# Designing a minibinder for a Moritella transcriptional repressor

The target is the glycine cleavage system transcriptional repressor from Moritella, possibly just one domain of it. Its site offers an exposed strand beside a helix, with more strands and loops nearby.

Target sequence: MTQNLVITALGSNSPGIVHKLIGHVSNCGCNIVDSRLAIFGNEFTLIMLLSGEWNAIIQLESSLPIKSQELDLITMMKRTERHEPISYDHTIEVEVTIPDATGIIEKFTLFFTNNNLNLAGLRSEILTAADNSDILKAHFTLNTTSDCDLAVLKSELSGLCTILNAEYHFTVDNKVITA

Starting minibinder, 94 residues: SNDIEIEIEILEPYYDEYEEAMVYPLTMTVSHPDQGSAYAEIEIKRYKDGSPAQIIPLKFYDVPNTEEGRAFQALVFDIAMMVSDLYLEEVLNQ

All structures and binding outcomes here are computed predictions, not measurements.

At the outset, the binder's fifth strand pairs with the target strand running from Asn31 to Phe40, while the binder's helix lies against target Val18, His19, Ile22 and Ser26. Each round tests substitutions on the parent, meaning the best design so far.

## Round 1: I55E and L58Y

Binder Ile55 packs against target Ala38 and Phe40, and binder Leu58 pairs its backbone with target Ser35. Is the I55E/L58Y variant predicted to be better, worse or tied?

Worse. Glu55 keeps the packing and adds a salt bridge to target Arg36. Tyr58 stays paired and rests on Ser35, but loses an additional hydrogen bond to it. The new bridge appears insufficient, though neither substitution can be blamed alone.

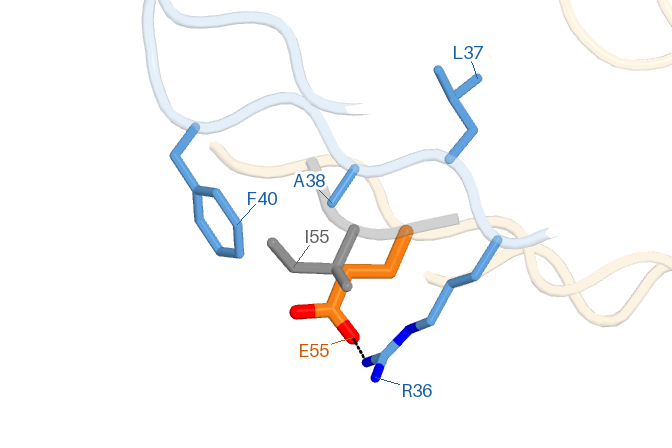
I55E near target Arg36, Ala38 and Phe40, with the old side chain gray, the new one orange and target residues blue. Here and below, any dashes link polar atoms that lie close in one sampled model; the text follows the consensus of the predictions, so the two can differ.

## Round 2: L58F

This time binder Leu58, the partner of target Ser35, changes alone. What does L58F do to predicted affinity?

It reduces it. Phe58 keeps the strand pairing without the additional hydrogen bond, and binder Phe77 loses contact with Ser35. A bulky ring may crowd this part of the interface.

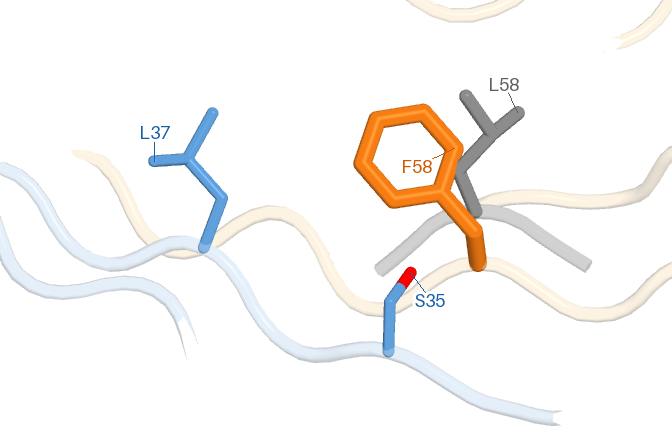
L58F beside target Ser35 and Leu37.

## Round 3: V63A

Binder Val63, in a loop, hydrogen-bonds through its backbone to target Asn31. Should we expect tighter, looser or the same binding from V63A?

Far looser: the model cannot place the binder with confidence. Alanine could make the same backbone bond, so valine's branched side chain may be needed to hold the loop in shape.

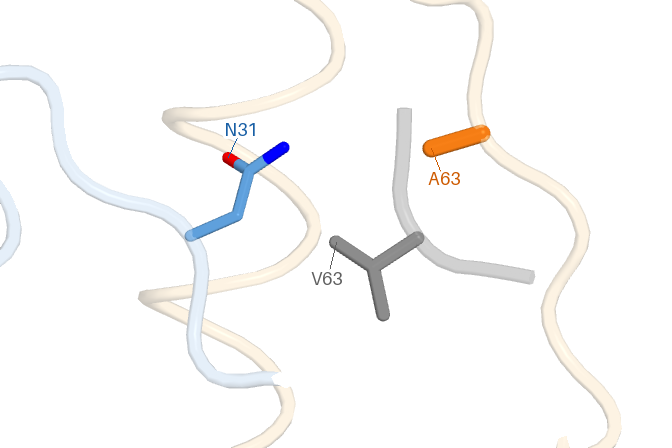
V63A beside target Asn31.

## Round 4: E17L and R70S

Binder Glu17, in a loop, only grazes target Ser124. Arg70, on the binder's helix, packs against target Ser26 and Gly29 and hydrogen-bonds to the Ser26 backbone. Is E17L/R70S predicted to be affinity-enhancing, affinity-reducing or neutral?

Strongly affinity-reducing. Leu17 makes no lasting contact, and Ser70 hardly reaches Ser26. Losing arginine's reach is the likelier cause, although the substitutions are not separated here.

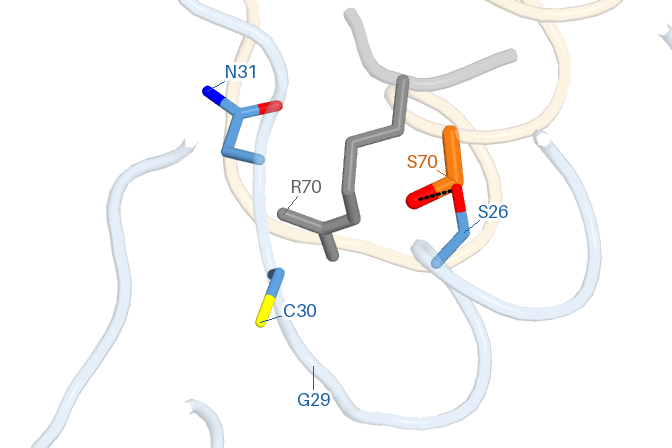
R70S near target Ser26, Gly29, Cys30 and Asn31.

## Round 5: Y18E

Binder Tyr18 sits in a loop with no steady hold on the target. Does the model rate Y18E as better, worse or a tie?

Better, and Y18E is carried forward. Glu18 has no steady contact either, but the pose shifts. Binder Glu9 now packs on target Gly103 and hydrogen-bonds to its backbone, while binder Glu5 meets target Glu125. The benefit seems indirect, and contacts at position 18 do not explain it.

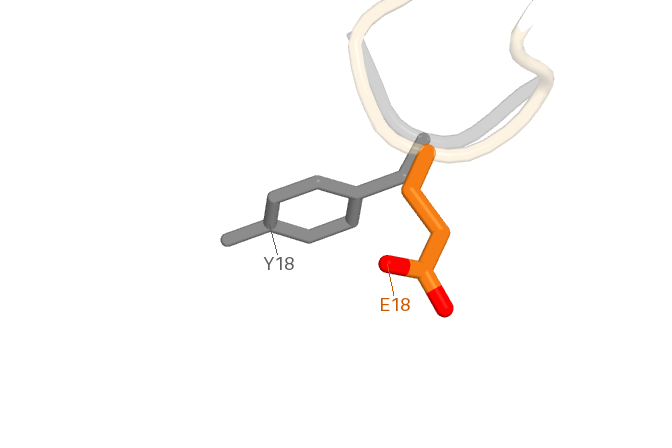
Y18E, with the old binder laid onto the new pose and no target residue near enough to draw.

## Round 6: I10L and I55E

Ile10, on the binder's first strand, brushes target Thr102, and binder Ile55 rests on target Ala38 and Phe40. How does predicted affinity respond to I10L with I55E?

It falls. Leu10 has no lasting contact. Glu55 again bridges to target Arg36, but now gives up its packing. Both variants containing I55E fare worse, suggesting that a hydrophobic side chain suits this spot, though neither tests it alone.

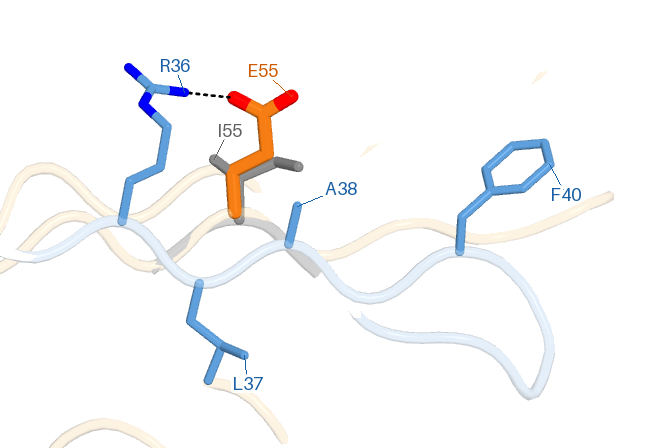
I55E near target Arg36, Leu37, Ala38 and Phe40.

## Round 7: G36A and F77Q

Binder Gly36, in a loop, lightly touches target Arg123. Phe77, on the binder's helix, packs against target Val18, Ile22, Ile32 and Ser35. What is the predicted verdict on G36A/F77Q: tighter, looser or the same?

Much looser, with no reliable pose. Polar glutamine is probably a poor substitute for a ring on this largely hydrophobic patch. Replacing the flexible glycine could also strain its loop.

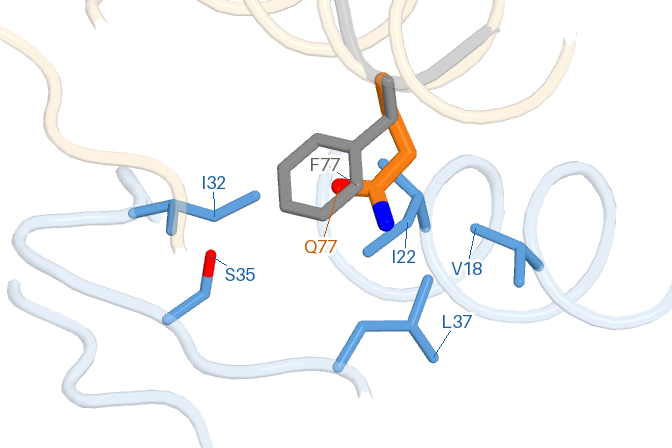
F77Q near target Val18, Ile22, Ile32 and Ser35, with the variant laid onto the parent's pose.

## Round 8: T27P and F60N

Thr27, on the binder's third strand, packs against target Glu106, and Phe60, on its fifth, against target Ile32. Is T27P/F60N expected to enhance affinity, reduce it or be neutral?

To reduce it. Pro27 loses the contact, and Asn60 trades packing for a hydrogen bond to the Ile32 backbone. Either change could be costly: proline lacks the amide hydrogen that strands pair through, and asparagine covers a hydrophobic surface poorly.

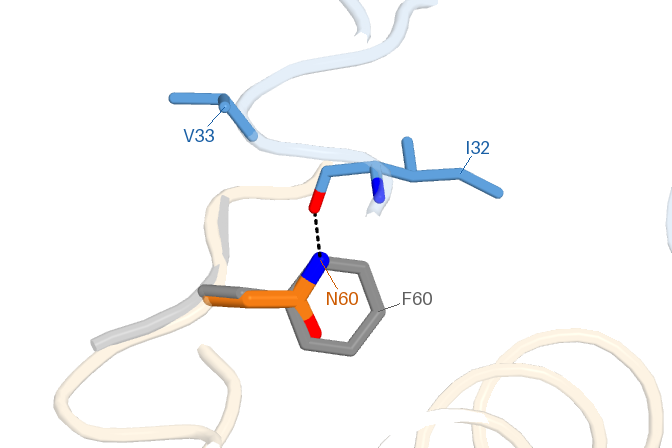
F60N beside target Ile32 and Val33.

## Round 9: A53P

Ala53, early in the binder's fifth strand, packs against target Phe40. Does A53P come out better, worse or tied in the prediction?

Worse. Pro53 still touches Phe40, but the pose moves and the contacts with target Gly103 and Glu125 disappear. Proline's rigid backbone may alter how the strand meets the target.

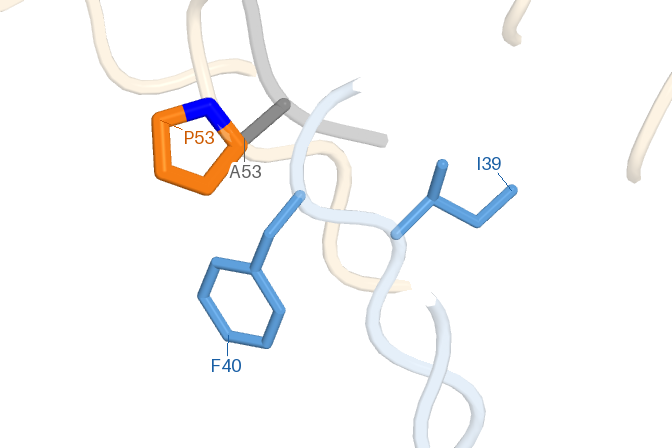
A53P beside target Ile39 and Phe40.

## Round 10: P57D and N65Q

Pro57, in the binder's pairing strand, only skims target Ser35 and Arg36. Binder Asn65, in the following loop, packs on target Asn31. What do P57D and N65Q do to modelled affinity?

They raise it, and both join Y18E in the parent. Asp57 packs against Arg36 and forms a salt bridge with it. The longer Gln65 keeps Asn31 and gains a hydrogen bond to target Ser51. Binder Phe60 also pairs with the backbone of target Val33, while binder Pro52 loses its pairing with target Gly41. Charge matching and extra reach are both plausible benefits, but the credit cannot be divided.

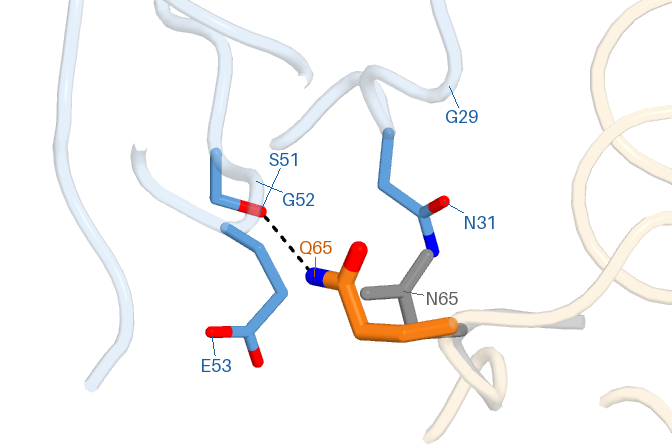
N65Q near target Gly29, Asn31 and Ser51.

## Round 11: E18F

Binder Glu18 has no persistent target contact. Is binding predicted to be tighter, looser or the same with E18F?

About the same, so the parent stays. Phe18 finds no steady partner either. The pose shifts, and the binder loses contacts with target Gly103, Arg123 and Ile126 at no clear cost. Since a ring is tolerated in this parent, the gain in round 5 is hard to attribute simply to negative charge.

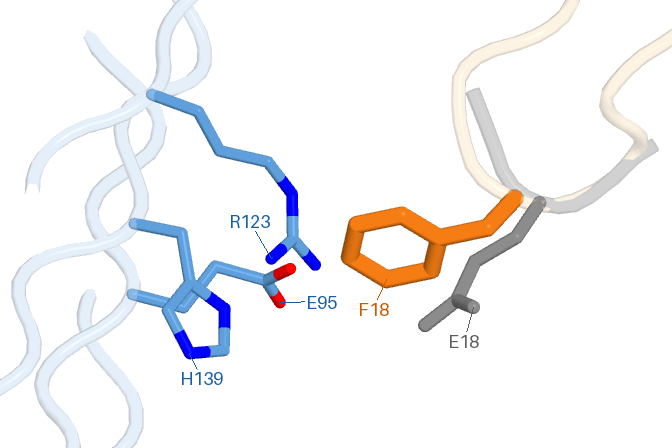
E18F near target Glu95, Arg123 and His139, with the old binder laid onto the new pose.

## Round 12: E18F and E41R

Neither binder Glu18 nor Glu41, on the binder's fourth strand, steadily touches the target. How does the model classify E18F/E41R: affinity-enhancing, affinity-reducing or neutral?

Roughly neutral. Neither new side chain finds a lasting partner, and the pose shifts with the same losses as in round 11. Reversing the charge at position 41 seems to matter little.

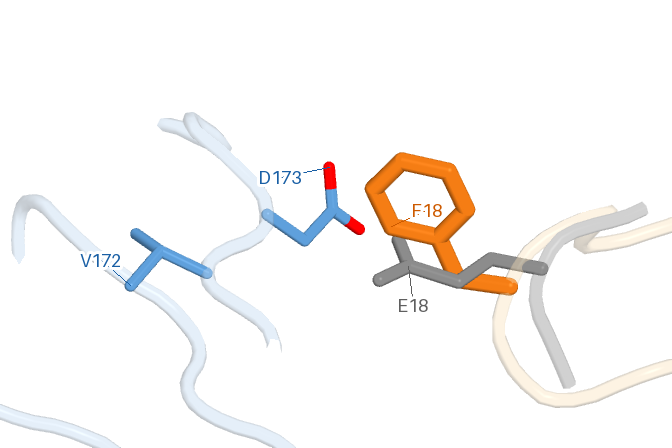
E18F near target Val172 and Asp173, with the old binder laid onto the new pose.

## Round 13: P52V

Binder Pro52, at the start of the pairing strand, now only brushes target Ile39, Phe40 and Gly41. Is P52V predicted to be better, worse or a tie?

A tie. Val52 touches the same residues just as lightly. The pose again shifts and sheds contacts with target Gly103, Arg123 and Ile126, which suggests that these are dispensable.

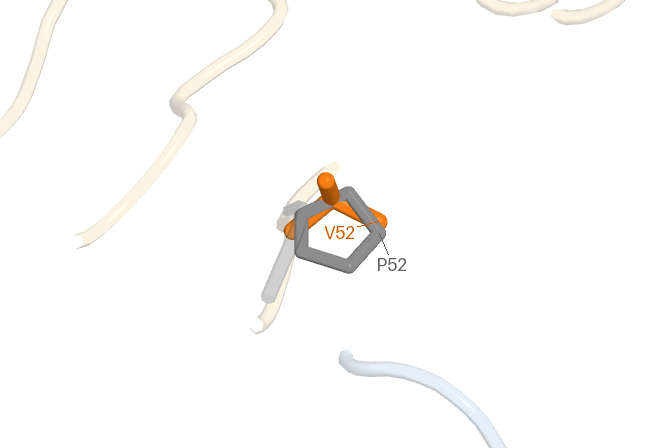
P52V, with the old binder laid onto the new pose and no target residue near enough to draw.

## Round 14: I10V

Binder Ile10 makes glancing contact with target Thr102. What does I10V do to expected affinity?

It leaves it about where it was. The shorter valine has no steady contact, but there was probably little to lose, and both branched residues suit a strand.

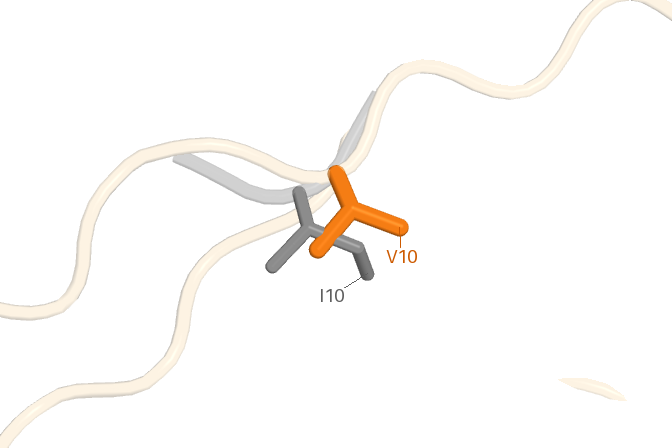
I10V, with no target residue near enough to draw.

## Round 15: K59V and D62E

Binder Lys59 packs on target Asp34 and forms a salt bridge with it. Binder Asp62, in the loop, grazes target Ala120 and Gly121. Does the model call K59V/D62E tighter, looser or the same?

About the same. Val59 keeps the packing without the bridge, and Glu62 lightly touches target Ala120, Arg123 and Thr141. The bridge appears optional, unless one substitution offsets the other.

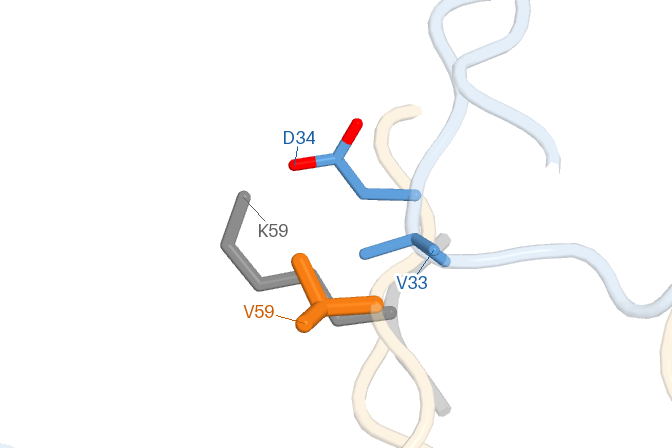
K59V beside target Val33 and Asp34.

## Round 16: L58T

Binder Leu58 pairs with target Ser35, backbone to backbone. Is the predicted effect of L58T affinity-enhancing, affinity-reducing or neutral?

Neutral. Thr58 preserves the pairing, and binder Glu9 gains a hydrogen bond to the backbone of target Ile104. Set beside the aromatic variants, which had a different parent, this suggests that size matters more here than hydrophobicity.

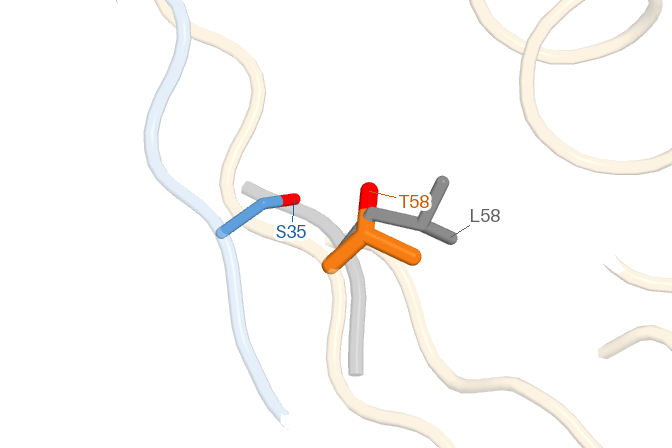
L58T beside target Ser35.

## Round 17: R70A

Binder Arg70 now packs against target Ser26, Gly29 and Cys30, and hydrogen-bonds to Asn31 and the Gly29 backbone. Is R70A better, worse or tied in the model?

Far worse. Ala70 retains only the packing on Ser26, and binder Gln65 loses its bond to target Ser51. Contacts gained elsewhere do not compensate. This lone substitution supports the suspicion from round 4 that a long hydrogen-bond donor is needed where the target's helix gives way to a loop.

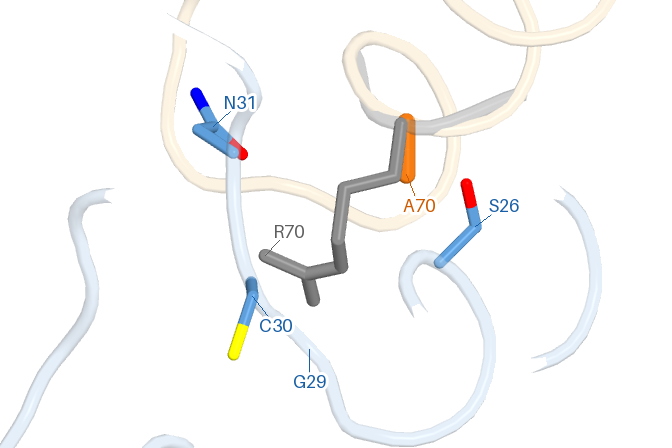
R70A near target Ser26, Gly29, Cys30 and Asn31.

## Round 18: E7P

Glu7, on the binder's first strand, packs against target Ile126. How does E7P affect predicted affinity?

It changes little, and the parent stays. Pro7 also packs on Ile126, so this contact seems not to need a charge.

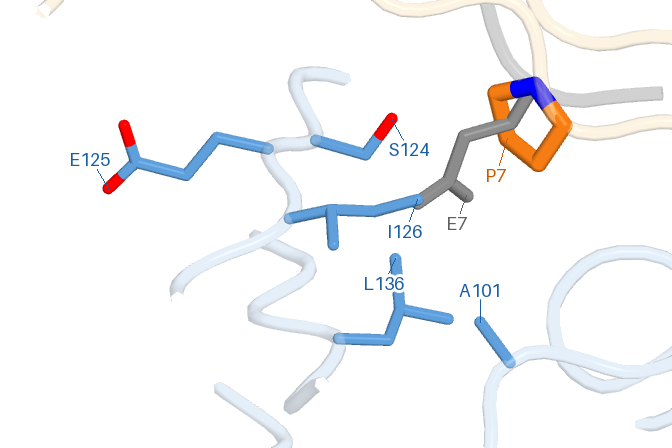
E7P near target Ser124, Glu125 and Ile126.

## The best design

The best design comes from round 10 and carries Y18E, P57D and N65Q. It is predicted to bind far better than the starting design, with a confidently modelled interface.

Final sequence: SNDIEIEIEILEPYYDEEEEAMVYPLTMTVSHPDQGSAYAEIEIKRYKDGSPAQIIDLKFYDVPQTEEGRAFQALVFDIAMMVSDLYLEEVLNQ

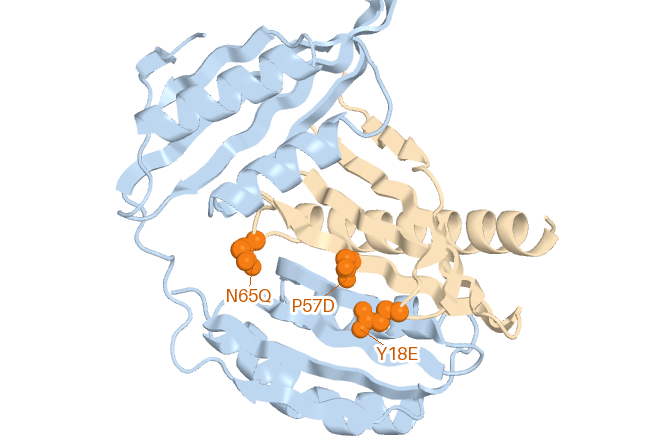
The final complex, with the target pale blue, the binder pale orange and side chains that differ from the start as orange spheres.

## What this target wants

The predictions favor a binder strand, spanning positions 54 to 60, that pairs with target Val33 through Ile39. Along it, they lean toward a hydrophobic residue at 55 beside target Ala38, aspartate at 57 opposite target Arg36, leucine or threonine at 58, and phenylalanine at 60 on target Ile32.

In the binder's loop and helix, they favor valine at 63 and arginine at 70, both close to target Asn31. They also lean toward glutamine at 65, reaching target Ser51, and phenylalanine at 77, covering target Ile22 and Ile32. The preferences at 55, 57, 60, 65 and 77 come only from paired substitutions and are less certain. Binder positions 7, 10, 41, 52 and 59 tolerate the changes tried, and at 18 glutamate beats the original tyrosine for unclear reasons.

The predictions argue against shortening binder residues 63 or 70, placing an aromatic ring at 58 or a proline at 53, and trading hydrophobic packing for an isolated polar contact.